Designing a minibinder against a DUF47 family protein

The surface this binder covers runs from the target's lysine-rich N-terminal segment across neighbouring helices, where nonpolar side chains lie among polar and charged ones. The target is a DUF47 family protein from a Chlamydiota bacterium, and the binder is a 63-residue miniprotein. Nothing here comes from the bench: structures and effects on binding are all model predictions.

Target: MLKFSKIFGSNPFKLLMAHMQIVSSSMEKLQEAIDCTLNGKYHDIGPIVSELSKIEFNADSLKLEIRNSITRAFFPIIRKEDVLELVILQDMIANKALEAGNVLSYRELEFFETLKPLFIDYNQKCLDVFLDTKKVVLELTDLLEASFGGPEFERVRNMVEITAHKEYESDLLRQRLMKELYALSAHDKNFTLFYQTNKFIETLGQIAHVCEGLALKILLTLDKN

Starting binder: SQDAEFRARLRDLRERFPRVKGASAQDALVADVVGLLRDASKAGNDDVADQVEDLLEAVLDRS

A model of the two together, with the target as the first chain:
Amino acid sequence: MLKFSKIFGSNPFKLLMAHMQIVSSSMEKLQEAIDCTLNGKYHDIGPIVSELSKIEFNADSLKLEIRNSITRAFFPIIRKEDVLELVILQDMIANKALEAGNVLSYRELEFFETLKPLFIDYNQKCLDVFLDTKKVVLELTDLLEASFGGPEFERVRNMVEITAHKEYESDLLRQRLMKELYALSAHDKNFTLFYQTNKFIETLGQIAHVCEGLALKILLTLDKN
Amino acid sequence: SQDAEFRARLRDLRERFPRVKGASAQDALVADVVGLLRDASKAGNDDVADQVEDLLEAVLDRS
Repeated sequence: MLKFSKIFGSNPFKLLMAHMQIVSSSMEKLQEAIDCTLNGKYHDIGPIVSELSKIEFNADSLKLEIRNSITRAFFPIIRKEDVLELVILQDMIANKALEAGNVLSYRELEFFETLKPLFIDYNQKCLDVFLDTKKVVLELTDLLEASFGGPEFERVRNMVEITAHKEYESDLLRQRLMKELYALSAHDKNFTLFYQTNKFIETLGQIAHVCEGLALKILLTLDKN
Repeated sequence: SQDAEFRARLRDLRERFPRVKGASAQDALVADVVGLLRDASKAGNDDVADQVEDLLEAVLDRS
């Protein structure tokens, strides 16, 4: 059981920030594994995913401690139930990042060369959705520590709207990727390659979708208060 | 020993902290500090755990 008696007692929202920073580290490791896959450095993926698993375990451990400690916390601006929901959504991102990394590690995924440019655009868009979501979470911790007015709320609303639009764009890219993957697979009957590629593209899209949900939950939470 | 291993990890993290540049390095540092806090806490090493919690607070205040 983790000990947070000093931090939690003085500023419990620092633990939400710490959790998101760990989740961000897991997303960075996922990007390293993707880069290795795209460049044919398959022997590097196993160690990277092992580190990703360790990071995900640290995120899960912190989530459990936040849940166990929340009854001792005072949250003058936000309900305890909303804090729990936020950390659960944040932890799903780390879980999905590990799932995506595991898919890359099961076998050497030799990405179709003609698919790589569109995949790179798609991956960047999904990463941008995450990075925008991380900014929203970090803004939340600042707002909850200080008395911010309507301009700060409007800034968060605009950030969430941008995040939602990027997630929509990522879904359009995913649909284009799927059409191209199916077209390539009509000429290449390697079912294992098709399935692994499809599973990875879908899992990456799930990360972007959870990120949008988290950003929206933050906005709805702030709007109630 | 396990205590010596924990203290070596803590020393490395303390040296790393002032040299961190950029969000990726900051996030990786937070993850590693939390990992050591978990490991020291599970082992019942209260002295290392207290020092790691102090480091975590300092790391979070700089972000």

The binder meets the target with its second and third helices. Replacements are always in the binder, and each variant is compared with the working design, the best one so far.

For L37->M + E53->D, the predicted effect is negative. L37 rests on target F4 and E53 on target K3 and I7, but the variant cannot be placed reliably. A more flexible chain at 37 or a shorter reach at 53 could be responsible.

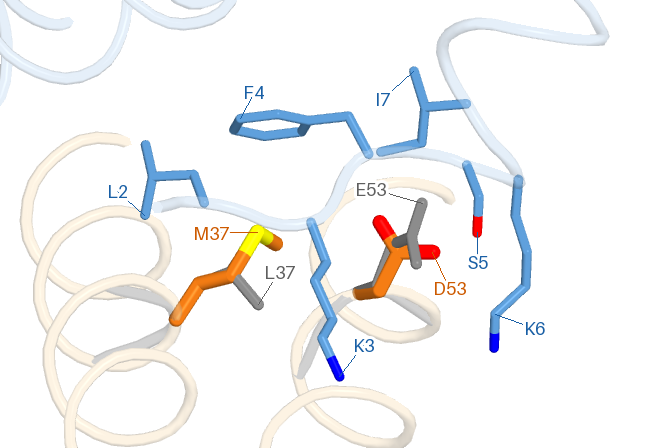
L37->M + E53->D on the earlier pose near target K3, F4 and I7, with old side chains gray, new ones orange and target residues blue. Here and below, any dashes link polar atoms that lie close in one sampled model; a bond that most other predictions lack is treated as absent in the text.

V30->L + S63->G is predicted to be damaging, and the pose becomes uncertain. V30 nestles among target A18, Q21 and I22, whereas S63 only grazes target M17 and Q21. Leucine may be too large for valine's space.

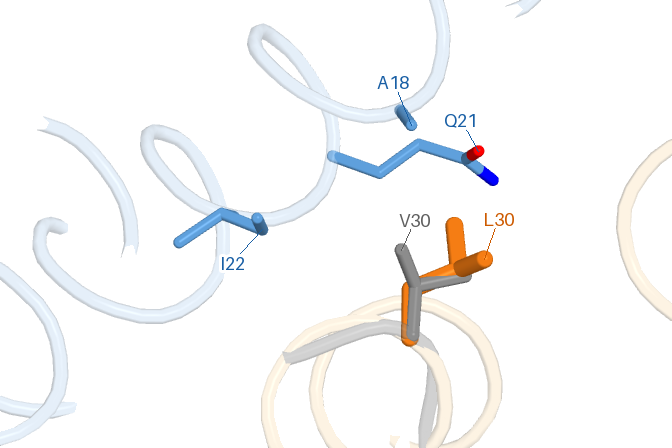
V30->L on the earlier pose, with target A18, Q21 and I22.

E57->M + L60->K has a negative predicted effect, with no dependable binding mode. E57 lies against target I7, and L60 covers target K14, M17 and A18. Lysine at 60 would bring a positive charge to a largely nonpolar spot beside another lysine, a plausible liability.

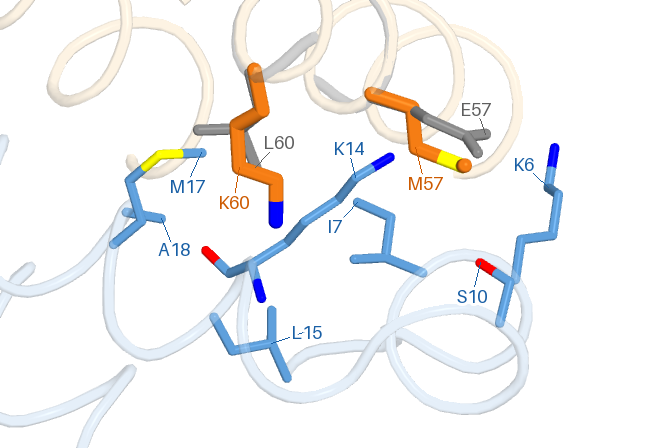
E57->M + L60->K on the earlier pose, with target I7, K14, M17 and A18.

R38->M + E57->L is predicted to be strongly advantageous, and becomes the working design. R38 leans on target F57 and S61 and hydrogen-bonds to target N58; methionine instead reaches target K3, F4, S61, L62 and E65. L57 keeps the contact with target I7 and adds K6. Binder S41 also meets target K3, and binder D50 forms a salt bridge with target K6. Both replacements trade charge for nonpolar surface, which probably suits these hydrophobic neighbours, though their contributions cannot be separated.

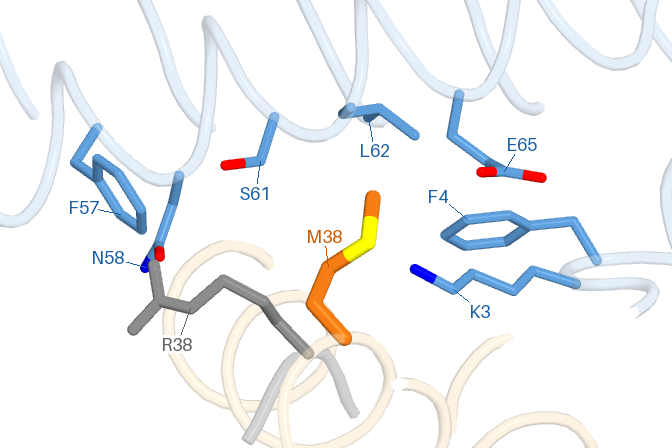
R38->M with target K3, F4, F57, N58, S61, L62 and E65.

With L37->A + L56->D, the predicted effect is strongly negative and no pose is trustworthy. Both leucines sit against target F4, and L56 also touches target I7. Shrinking one and charging the other would strip away much of that hydrophobic cover.

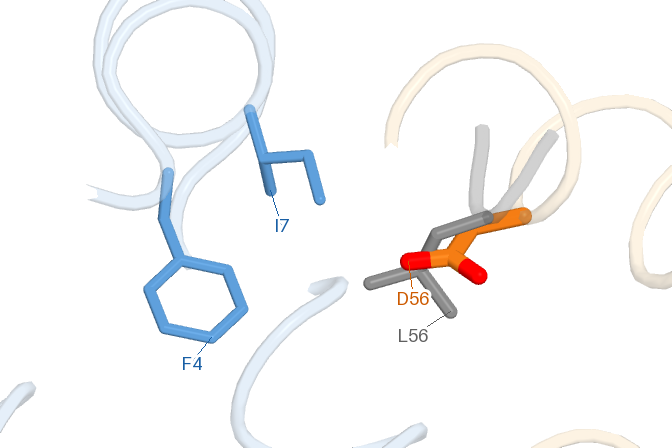
L56->D on the earlier pose, with target F4 and I7.

M38->A + E53->Y is predicted to be very damaging, leaving the binder's position unresolved. Alanine cannot span methionine's patch. E53, in the working design, lies along target F4, K6 and I7 and hydrogen-bonds to the backbone of target S5, K6 and I7, an arrangement a bulky tyrosine is unlikely to reproduce.

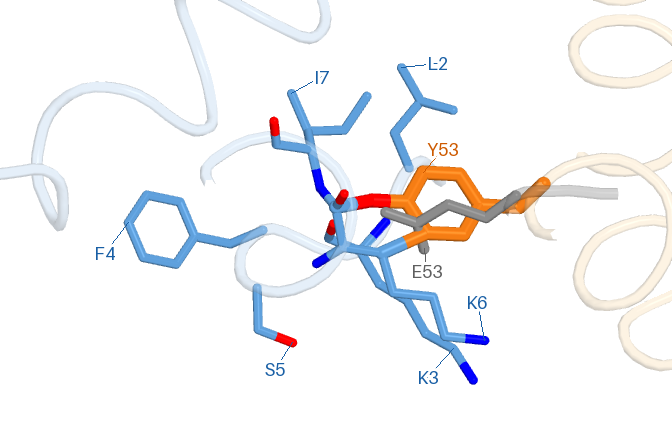
E53->Y with target residues L2 through I7.

The predicted effect of A31->Q + D50->L is negative. Glutamine retains alanine's contact with target I22, adds I55 and hydrogen-bonds to target N58. L50, however, only brushes target K6, losing aspartate's salt bridge and backbone hydrogen bond, and binder L57 slips off that lysine too. The losses around it may outweigh gains elsewhere.

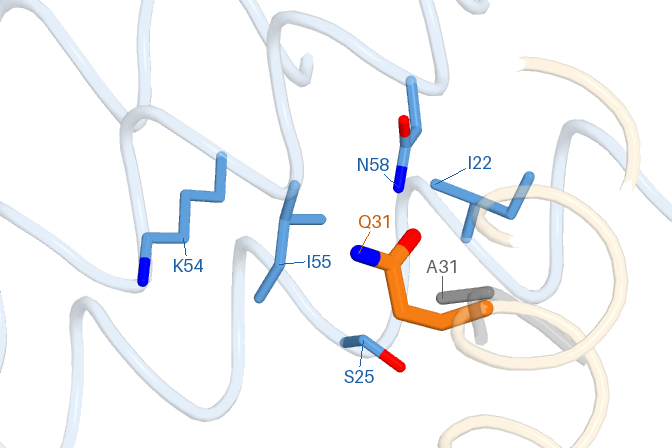
A31->Q with target I22, I55 and N58.

Q26->T + K42->S is predicted to be advantageous and is carried forward. Position 26 skims target Q21 before and after, and neither residue at 42 makes a lasting contact, so the contacts do not explain the gain.

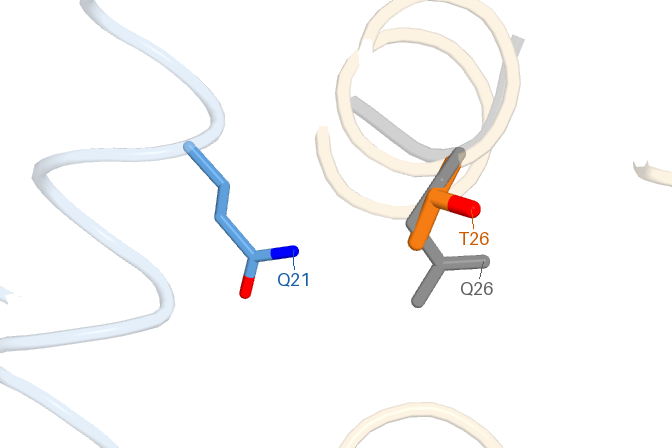
Q26->T beside target Q21.

E53->K + D54->G has a strongly negative predicted effect, and the binder finds no convincing placement. E53 holds the target's N-terminal backbone while D54 pairs with target K6. Losing both acids and adding a lysine probably suits this basic segment poorly, and glycine may also loosen the helix.

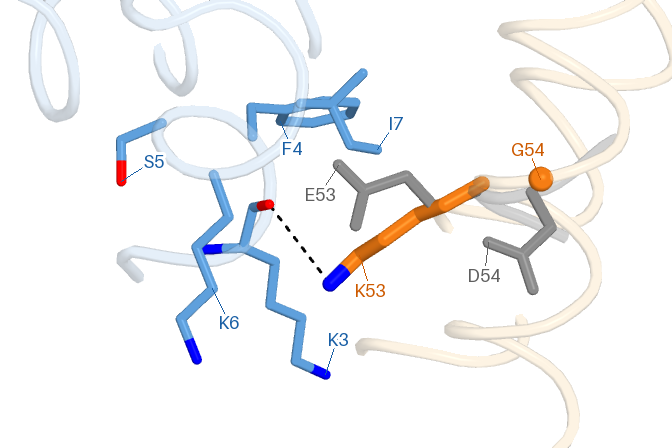
E53->K + D54->G with target residues K3 through I7.

For V34->L + D50->R, the prediction is again strongly negative, without a reliable pose. Leucine may crowd the place where V34 meets target I22, while arginine puts a like charge where D50 pairs with target K6.

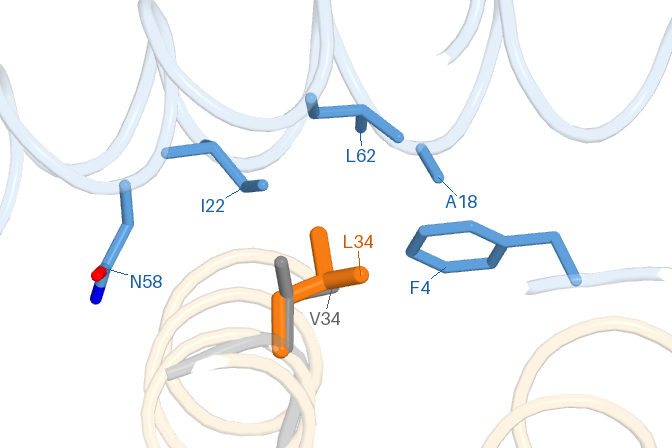
V34->L on the earlier pose, with target F4, A18, I22, N58 and L62.

A31->V + M38->R is predicted to be very damaging. Valine keeps alanine's contacts and adds target I55. Arginine returns to target F57 and N58, abandoning K3, F4, S61 and L62. Binder L56 also loses target F4, and binder D50 its backbone hydrogen bond to target K6. Exposing the phenylalanine seems the likelier cost.

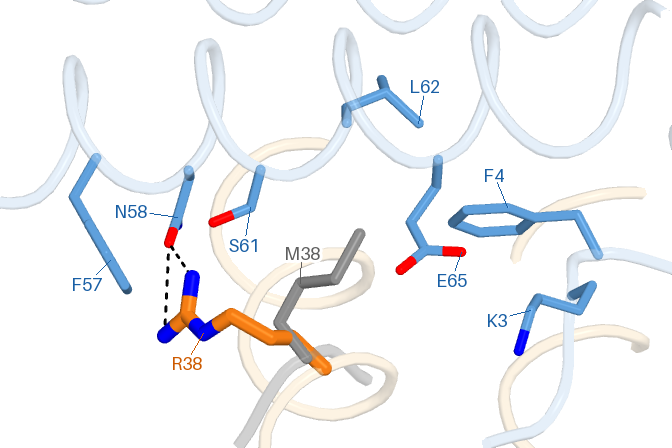
M38->R with target K3, F4, F57, N58, S61 and L62.

With D27->S + L57->Q, the predicted effect is strongly negative. Serine preserves the hydrogen bonds to target Q21 and S24, but the salt bridge to target K134 becomes a hydrogen bond. Glutamine only glances off target I7, where leucine sits firmly. Either the missing charge or the looser nonpolar contact could matter.

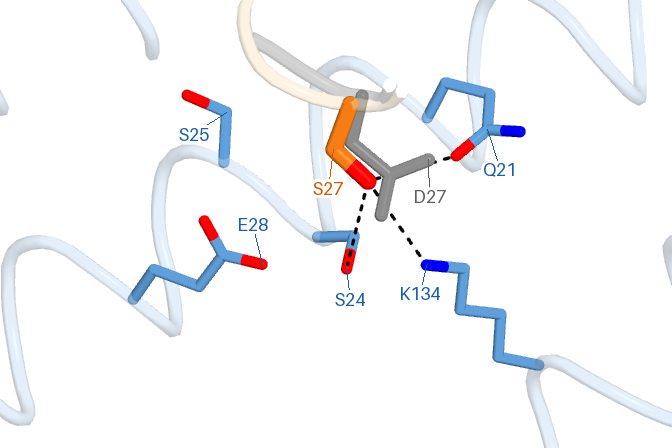
D27->S with target Q21, S24, S25 and K134.

E53->Q + E53's neighbour D54->Q is predicted to be highly damaging. Q53 still lies along target F4, K6 and I7, but its backbone hydrogen bonds shift from target S5, K6 and I7 to K3 and K6. Q54 makes no steady contact, and binder D50 also lets go of target K6. This suggests that polarity cannot stand in for negative charge across this pair.

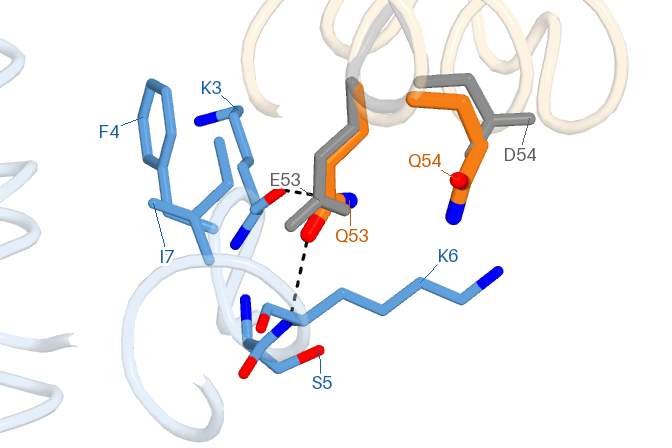
E53->Q + D54->Q with target residues K3 through I7.

E53->L + L60->V gives a negative predicted effect. Leucine still touches target F4 and I7 but cannot make glutamate's hydrogen bonds. Valine keeps target K14, M17 and A18, though not the backbone hydrogen bond to K14. Binder L37 and S41 pick up target L2 while binder M38 loses target F4, so added nonpolar contact apparently fails to compensate.

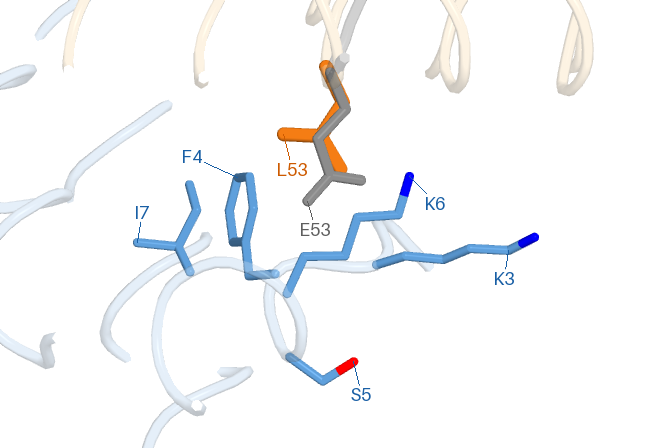
E53->L with target residues K3 through I7.

A31->V + L37->I is predicted to be advantageous, and this becomes the working design. V31 adds target I55 while keeping I22 and the backbone hydrogen bond to N58; I37 stays on target F4. Binder D50 loses its backbone hydrogen bond to target K6. A snugger nonpolar fit may explain the gain, and valine's presence here points toward R38 as the trouble in the earlier pairing.

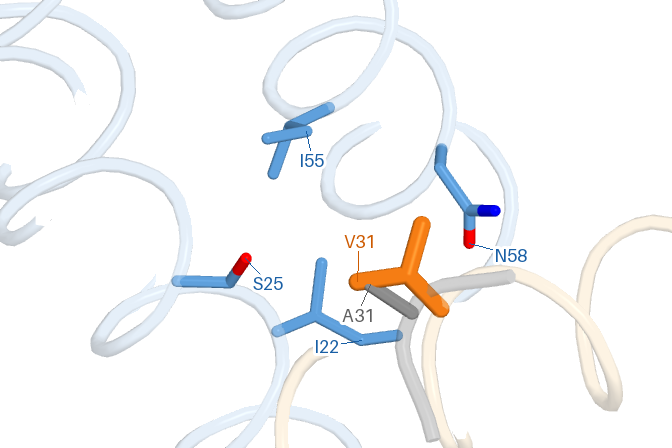
A31->V with target I22, S25, I55 and N58.

The predicted effect of E53->K + L56->A is strongly negative, and the pose is no longer well defined. Lysine cannot accept backbone hydrogen bonds as glutamate does, and alanine probably falls short of target F4 and I7, which L56 covers.

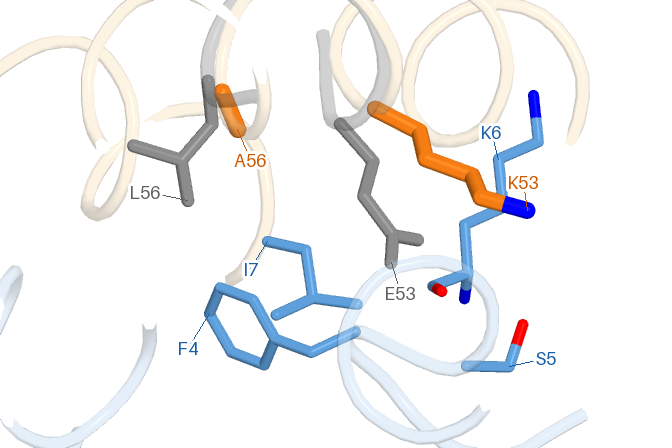
E53->K + L56->A on the earlier pose, with target F4, S5, K6 and I7.

D50->R + L57->S is predicted to be damaging. Arginine gives up the salt bridge to target K6 and finds no stable partner, serine scarcely reaches target I7, and binder D54 no longer rests against target K6. Since a pose survives with R50, the earlier loss of one may owe more to V34->L.

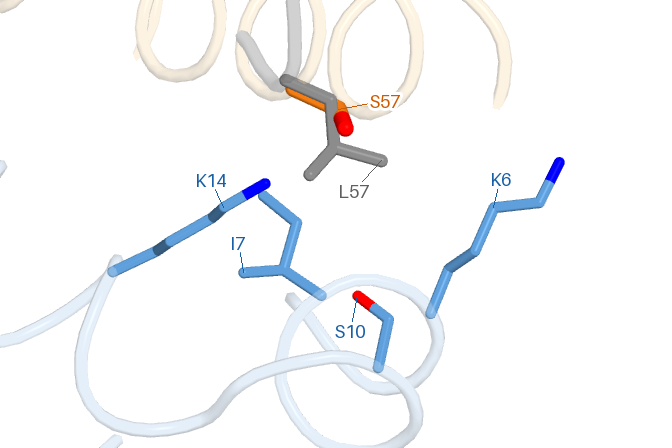
L57->S with target K6, I7, S10 and K14.

For M38->R + L57->D, the predicted effect is strongly negative. The binder shifts: R38 leaves methionine's patch for target F8, S69 and a salt bridge with E65, while D57 trades target I7 for a salt bridge with K14. Binder S24 loses target E28, and binder D27 loses target Q21. The new ion pairs seem a poor exchange for the nonpolar contacts.

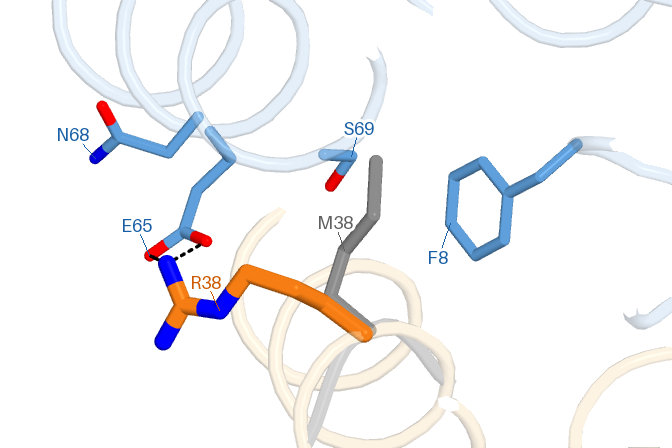
M38->R with the old binder laid onto the new pose, beside target F8, E65, N68 and S69.

The best design overall carries Q26->T + A31->V + L37->I + R38->M + K42->S + E57->L. It is predicted to be far better than the start, with a confidently modelled interface.

Final binder: SQDAEFRARLRDLRERFPRVKGASATDALVVDVVGLIMDASSAGNDDVADQVEDLLLAVLDRS

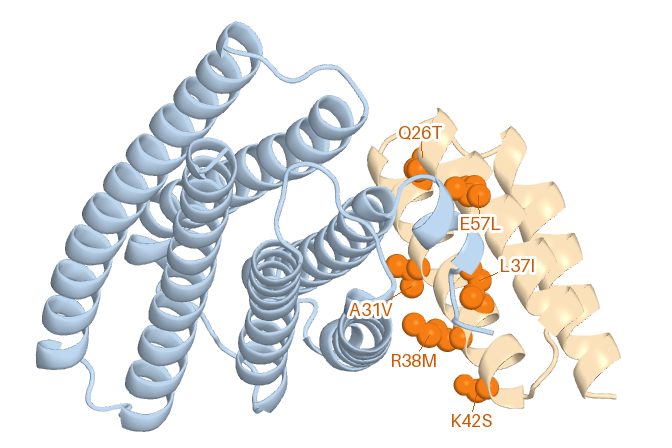
The whole final complex, with the target pale blue, the binder pale orange and side chains that differ from the start as orange spheres.

The predictions favor nonpolar cover for target F4 and I7, supplied by binder I37, M38, L56 and L57. They favor compact valines at binder 30, 31 and 34 around target I22, and leucine at 60 over target M17 and A18. Acids belong alongside: binder E53 against the target's N-terminal backbone, D50 and D54 at target K6, and D27 at target K134. Binder D61 pairs with target K14 and binder S24 hydrogen-bonds to target E28, though neither is varied.

Because replacements come in pairs, individual preferences remain inferences. With that caution, the predictions argue against charged or very small side chains at binder 38, 56 and 57, leucine at 30 or 34, and neutralizing or reversing the acids facing the target's N-terminal segment.